The starting design is a nanobody directed at a JAB domain-containing protein from Bacillales. It sits with all three of its CDR loops gathered around a loop near the target's N-terminus. Every structure and binding outcome described here is computed, and none has been measured.

Target sequence: MIPIVRVTLKPENYIMQNENYIFGCEEAAPIFIEEISECAREVISMICLNAQNEILNYSVISLGKVDKVSVDYNVLLTTALLSCAKFIIIGHNHPSNNLKPSQVDIDTTKNIGKLCKIVDVELLDSLIVTPEKKWLSIRSYIKNKGDKFNV

Starting nanobody: QVQLVESGGGLAKPGGSLRLSCVATGTTNTIKIMGWYRQAPGKDRELVAEIRKGARGKYADSVKGRFTISRDDAKNAVYLQMSDLKSEDTAVYYCNIVVVRNLRELNDHDSYWGQGTRVTVSS

A model of the two together, with the target as the first chain:
């Protein structure tokens, strides 16, 4: 007996907000701030967007240790592909209120970008959020240091 | 070239109404934000109302409950319905839009301004 299958996403909960599109970091950052900025441990989450930058969903990708970011690439890629996402934005919190990205944050962002590109998904940015409700764009940070975001 | 054509200004009495219109031409790109600013003589230009694609309008405190902003993306148009007009509303009203240059680049936008339309509220 051979099973016939269909793979789908099931919503667990809903975020209440009025904006449906993300064209700038100022639309994405409040979502990450509301959902993860006050978490005691580092959390990595993702917004999936279609080709018109309309929000498809929000999901938690990884729970990390306080001093490390650990990305579950399988969860990230599976979620993005099942969402039929064209674009993604990732975010994580720094419980310390320190906005400065670590080298691990930068390397992780670049690795996610490379993996997404292989499967025709584009990482638009990676945001850091803090309990003080501040945020930083890793894309802008990398560009200000003269480096490339999309590798 | 992107052009903004404003209309609907003019003279009104206190308590009256006007409807401002602004139509953007010369772009097929997504318009992220459409809005209205005003500048009274001797004052700085101030935001009156703005509306983001897919969102509700936001308003300056001085016009809440009296003005309504709306947009029609099929026409690339933004409207400001002004009701219960006061002498303090006398100003030149400017249409502003923020146009997305590249959907693949967050914050890659251009801002454009209209020439302004004068609104005068007097007895």

Numbering is sequential along each chain, without an antibody scheme. The binder's Thr30, Lys32, Lys53, Val100, Leu103 and Leu106 surround target Phe23. Binder Lys32 and Arg52 form salt bridges with target Glu26 and Glu27, while binder Arg104 and Glu105 pair with target Glu122 and Arg139, respectively. Each candidate makes substitutions in the template, the best binder so far, and is compared with it.

## Candidate 1

What happens when CDR3 takes the substitution Leu106 to Thr?

The candidate ranks lower. Leucine rests against target Phe23, Gly24, Ile89 and Leu124. The variant cannot be placed reliably, but a smaller, more polar side chain probably suits this hydrophobic patch less well.

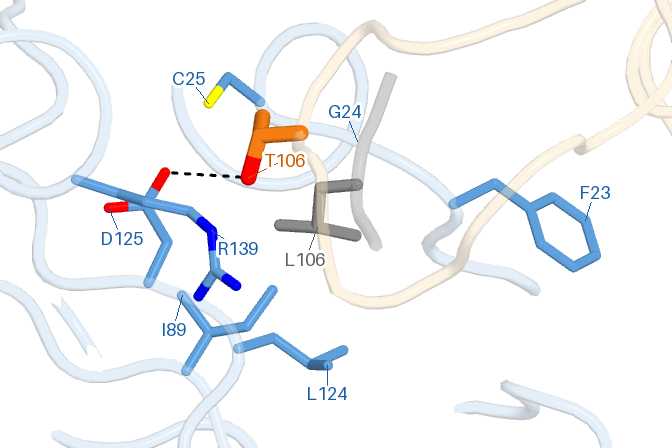
Leu106 to Thr, with the old side chain gray, the new one orange, and target residues, including Phe23, Ile89 and Leu124, blue. Here and below, any dashes link polar atoms that lie close in one sampled model; the text counts only contacts that most of the models share.

## Candidate 2

How does Leu103 to Tyr, also in CDR3, fare?

It is a predicted loss. Leucine touches target Phe23 and Asn53, and its backbone hydrogen-bonds to the latter. Tyrosine's ring may be too bulky here, although the variant's pose is uncertain.

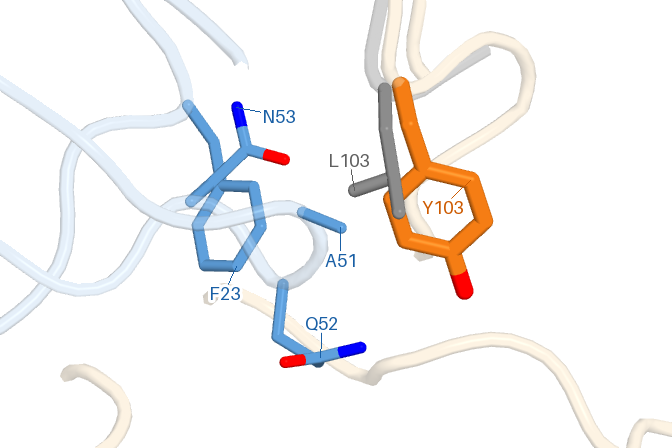
Leu103 to Tyr beside target Phe23, Ala51, Gln52 and Asn53.

## Candidate 3

What follows from combining Ala55 to Val in CDR2 with Leu106 to Gly?

Predicted binding is greatly reduced, and no dependable pose emerges. Binder Ala55 only grazes target Asn18 and Glu19, whereas glycine removes a well-packed side chain. That makes position 106 the likelier cause, but the two effects are not separated.

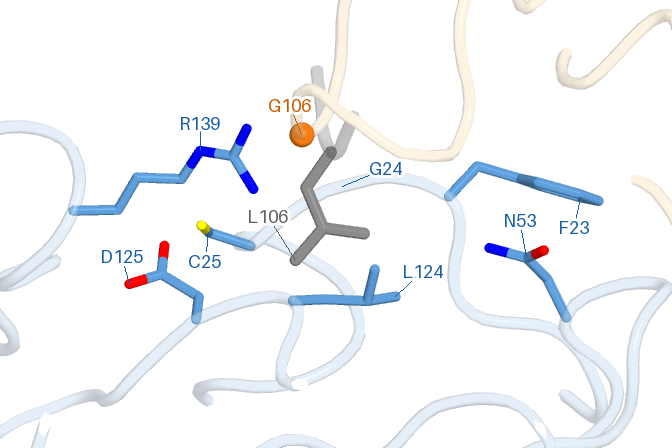
Leu106 to Gly, overlaid on the template's pose, near target Phe23, Gly24 and Leu124.

## Candidate 4

Does Glu105 to Asp in CDR3 make a difference?

Yes, the calculation disfavors it. Aspartate keeps the charge but is one carbon shorter, so it may struggle to reach glutamate's partner, target Arg139. No trustworthy pose is available to confirm this.

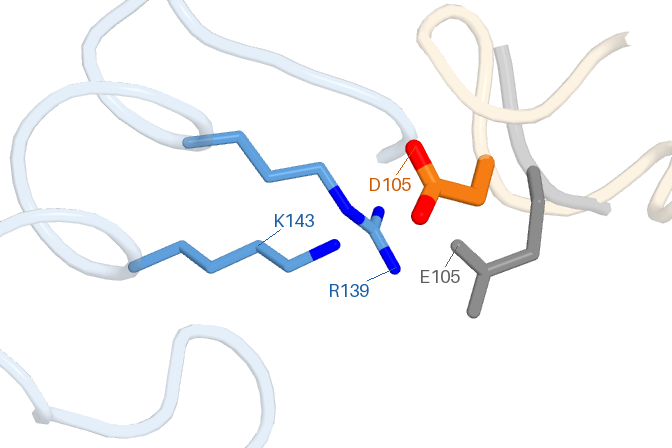
Glu105 to Asp with target Arg139 and Lys143.

## Candidate 5

How does Leu106 to Ile compare with the template?

It ranks lower, so the starting design remains the template. Isoleucine is just as large and also hydrophobic, but branches nearer the backbone. Its placement is unresolved, yet the result suggests that the patch around target Ile89 and Leu124 is sensitive to shape.

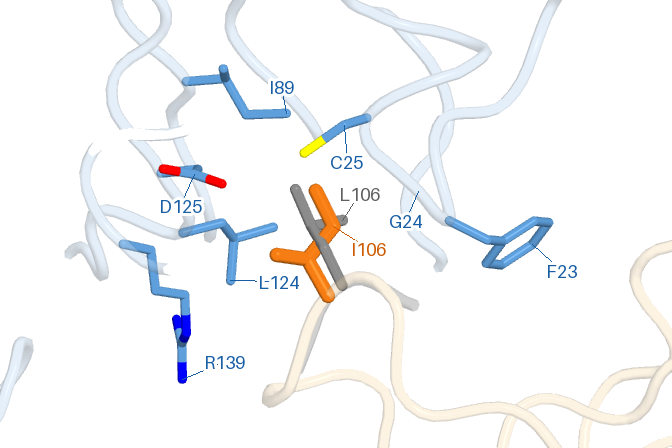
Leu106 to Ile among target Phe23, Gly24, Ile89 and Leu124.

## Candidate 6

What do Lys32 to Arg in CDR1 and Arg52 to Tyr in CDR2 do together?

They bring a predicted gain, and both enter the template. Arg32 keeps lysine's contact with target Phe23 and its salt bridges to Glu26 and Glu27. Tyr52 gives up its predecessor's bridges and leans against target Glu27. Elsewhere, binder Lys58 pairs with target Glu19, and binder Leu106 reaches target Ile22. One positive charge may be enough for the two adjacent glutamates, but neither substitution can be credited alone.

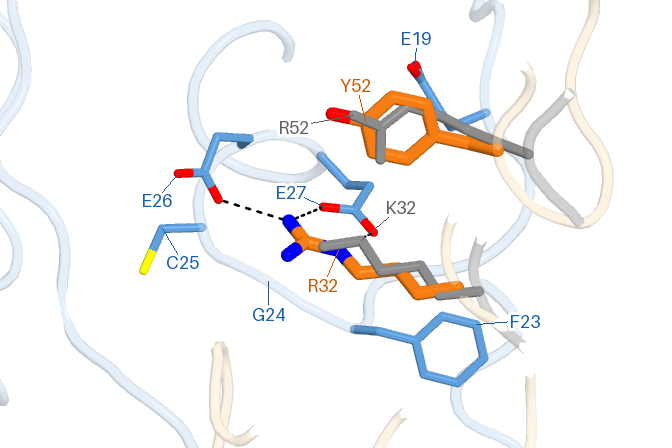
Lys32 to Arg and Arg52 to Tyr near target Phe23, Glu26 and Glu27.

## Candidate 7

What is the effect of Gly54 to Thr in CDR2?

It is predicted to be harmful. Glycine's backbone hydrogen bond to target Asn20 gives way to packing and a hydrogen bond with target Glu19. Meanwhile, that glutamate loses its contact with binder Ala55 and its salt bridge with binder Lys58. The new interactions seem to cost more than they supply.

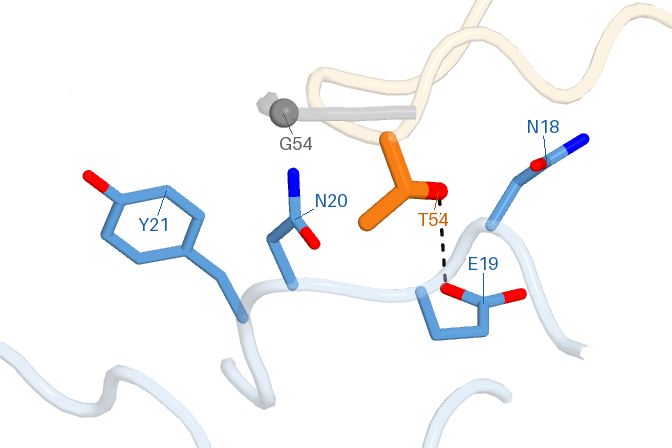
Gly54 to Thr alongside target Asn18, Glu19, Asn20 and Tyr21.

## Candidate 8

Where does His109 to Thr in CDR3 rank?

It ranks higher and is carried forward. Histidine hydrogen-bonds to the backbone of target Phe23, while threonine has no lasting target contact. However, binder Leu106 now touches target Cys25, and binder Asn107 hydrogen-bonds to target Glu26. The smaller residue may help indirectly by letting the loop settle.

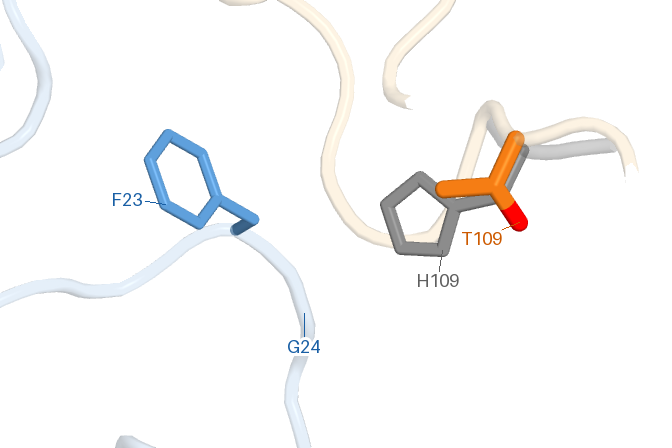
His109 to Thr with target Phe23 and Gly24.

## Candidate 9

How does the calculation treat Asn107 to Asp in CDR3?

It is favored and joins the template. Aspartate keeps the backbone-to-backbone hydrogen bond with target Phe23, the packing against Gly24 and the hydrogen bond to Cys25's backbone. The bond to target Glu26 disappears, as do binder Arg32's bridge to that residue and binder Leu106's contact with target Cys25. These losses do not explain the gain, though a carboxylate might accept the backbone's hydrogen bond more strongly.

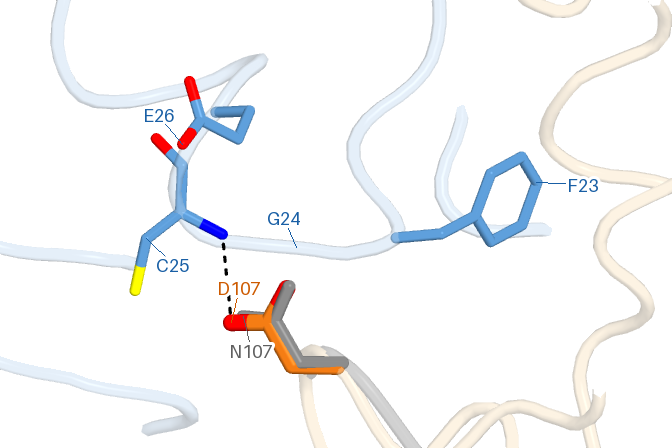
Asn107 to Asp beside target Phe23, Gly24, Cys25 and Glu26.

## Candidate 10

What comes of Arg104 to Ala in CDR3?

Predicted binding is reduced. Alanine still meets target Phe87 but cannot form arginine's salt bridge with target Glu122, which suggests that the charge pair contributes.

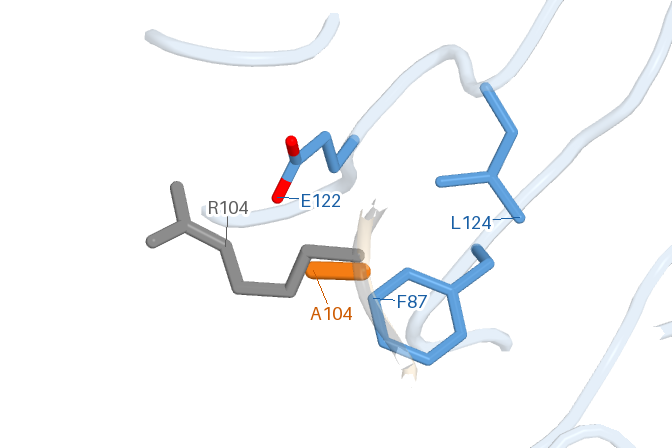
Arg104 to Ala near target Phe87, Glu122 and Leu124.

## Candidate 11

How does the design respond to Leu106 to Tyr?

The result is a large predicted loss. Tyrosine keeps leucine's target contacts except Ile22 and adds Cys25, Asp125 and Arg139, with hydrogen bonds to Asp125 and the Cys25 backbone. Yet binder Leu103 loses both its packing and its backbone hydrogen bond with target Asn53. Accommodating the ring may displace the neighboring stretch of CDR3.

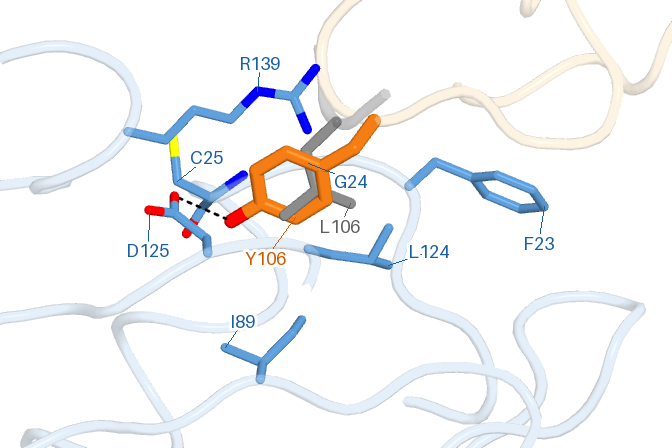
Leu106 to Tyr among target Phe23, Cys25, Leu124, Asp125 and Arg139.

## Candidate 12

What if Thr30 to Gln in CDR1 accompanies Gly54 to Met?

The pair is disfavored. Binder position 30 touches target Phe23 either way. Met54 lies against target Tyr21, where glycine only brushes the stretch from Asn18 to Tyr21. The contacts offer no clear cause. A preference for glycine would fit the earlier threonine result, but Gln30 could also be responsible.

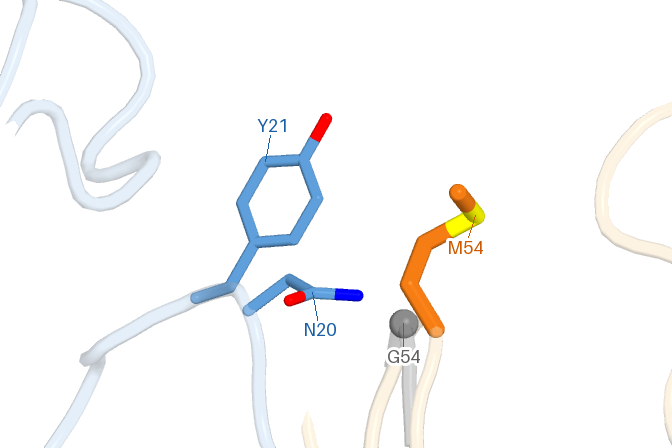
Gly54 to Met beside target Asn20 and Tyr21.

## Candidate 13

Does Leu103 to Met shift the ranking?

Predicted binding is essentially unchanged, and the template keeps leucine. Methionine preserves the packing with target Phe23 and Asn53 and the backbone hydrogen bond to Asn53. Its added contact with target Gln52 brings no evident benefit.

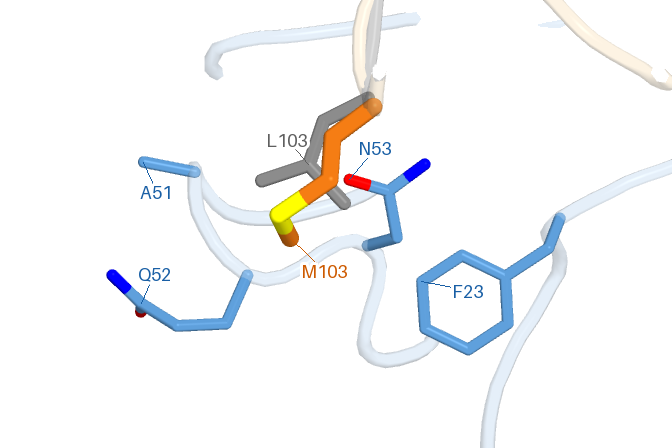
Leu103 to Met with target Phe23, Gln52 and Asn53.

## Candidate 14

What does Leu103 to Ile do?

It is predicted to be harmless, ranking about level, and is not adopted. Isoleucine stops packing against target Asn53 but retains the backbone bond to it and the contact with target Phe23. This position appears to accept several medium-sized hydrophobic shapes.

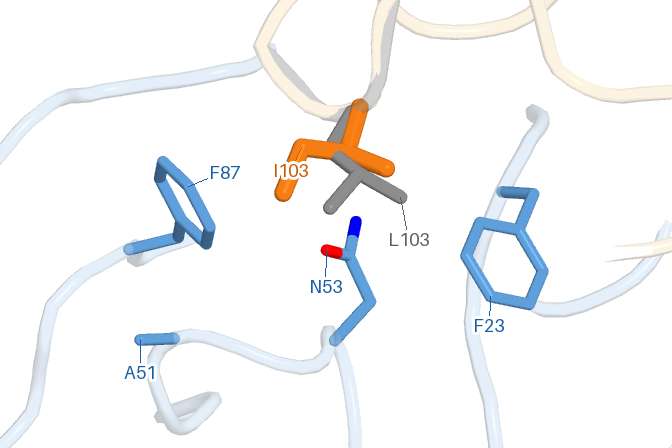
Leu103 to Ile near target Phe23, Asn53 and Phe87.

## Candidate 15

How does Arg32 to Leu turn out?

The candidate ranks far lower. Leucine still touches target Phe23, but the contact with target Gly24 and the salt bridge to Glu27 are gone. Binder Lys53 also comes away from target Phe23. Hydrophobic packing alone seems a poor replacement for a long, positive side chain beside this acidic helix.

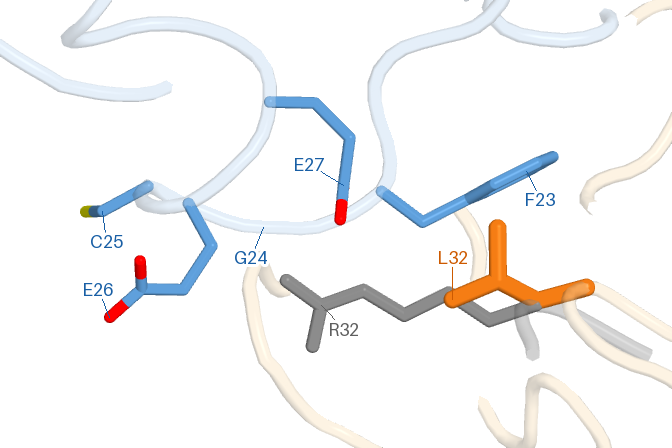
Arg32 to Leu beside target Phe23, Gly24, Glu26 and Glu27.

## Candidate 16

What results from Arg32 to Met together with Tyr52 to Arg?

The calculation strongly disfavors them. Met32 keeps only the contact with target Phe23. Arg52 trades tyrosine's packing against target Glu27 for packing against Glu19 and salt bridges with Glu19, Glu26 and Glu27. The effects are not isolated, but alongside the leucine result they suggest that charge at binder position 52 cannot replace charge at 32.

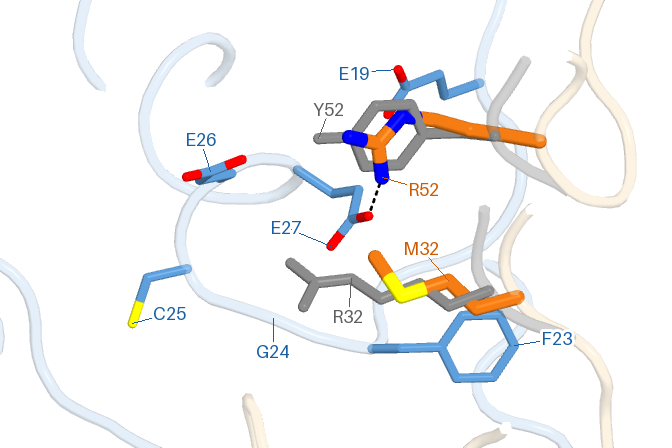
Arg32 to Met and Tyr52 to Arg near target Glu19, Phe23, Glu26 and Glu27.

## The resulting design

Candidate 9 is the best overall, carrying Lys32 to Arg, Arg52 to Tyr, His109 to Thr and Asn107 to Asp. It ranks far higher than the start, and its interface is predicted with confidence.

Final nanobody: QVQLVESGGGLAKPGGSLRLSCVATGTTNTIRIMGWYRQAPGKDRELVAEIYKGARGKYADSVKGRFTISRDDAKNAVYLQMSDLKSEDTAVYYCNIVVVRNLRELDDTDSYWGQGTRVTVSS

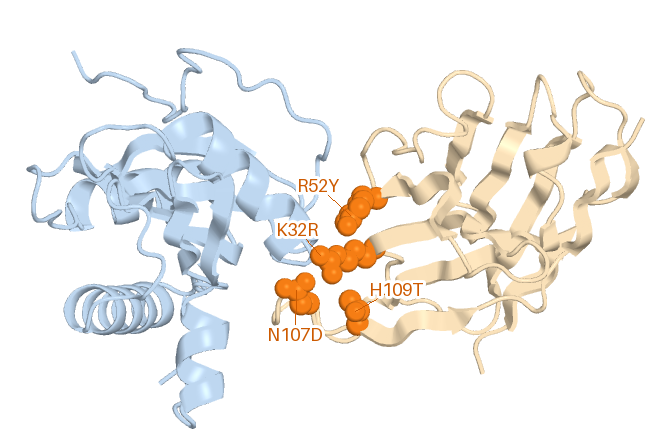
The whole final complex, with the target pale blue, the binder pale orange and the substituted side chains as orange spheres.

## What this target wants

The predictions favor a binder that encloses target Phe23 and matches the charges around it. In CDR3, that means leucine at 106 for the hydrophobic patch, aspartate at 107 against the target's backbone, and threonine over histidine at 109. Binder position 103 accepts leucine, methionine or isoleucine.

Long charged side chains are favored at binder positions 32, 104 and 105: arginine facing target Glu27, arginine facing target Glu122, and glutamate facing target Arg139 and Lys143. Binder Tyr52 is supported only in combination with Arg32.

The calculations argue against an uncharged residue at binder position 32, changes of size or branching at 106, tyrosine at 103, shortening 104 or 105, and replacing Gly54. Extra contacts at one position are a poor guide when established ones disappear elsewhere.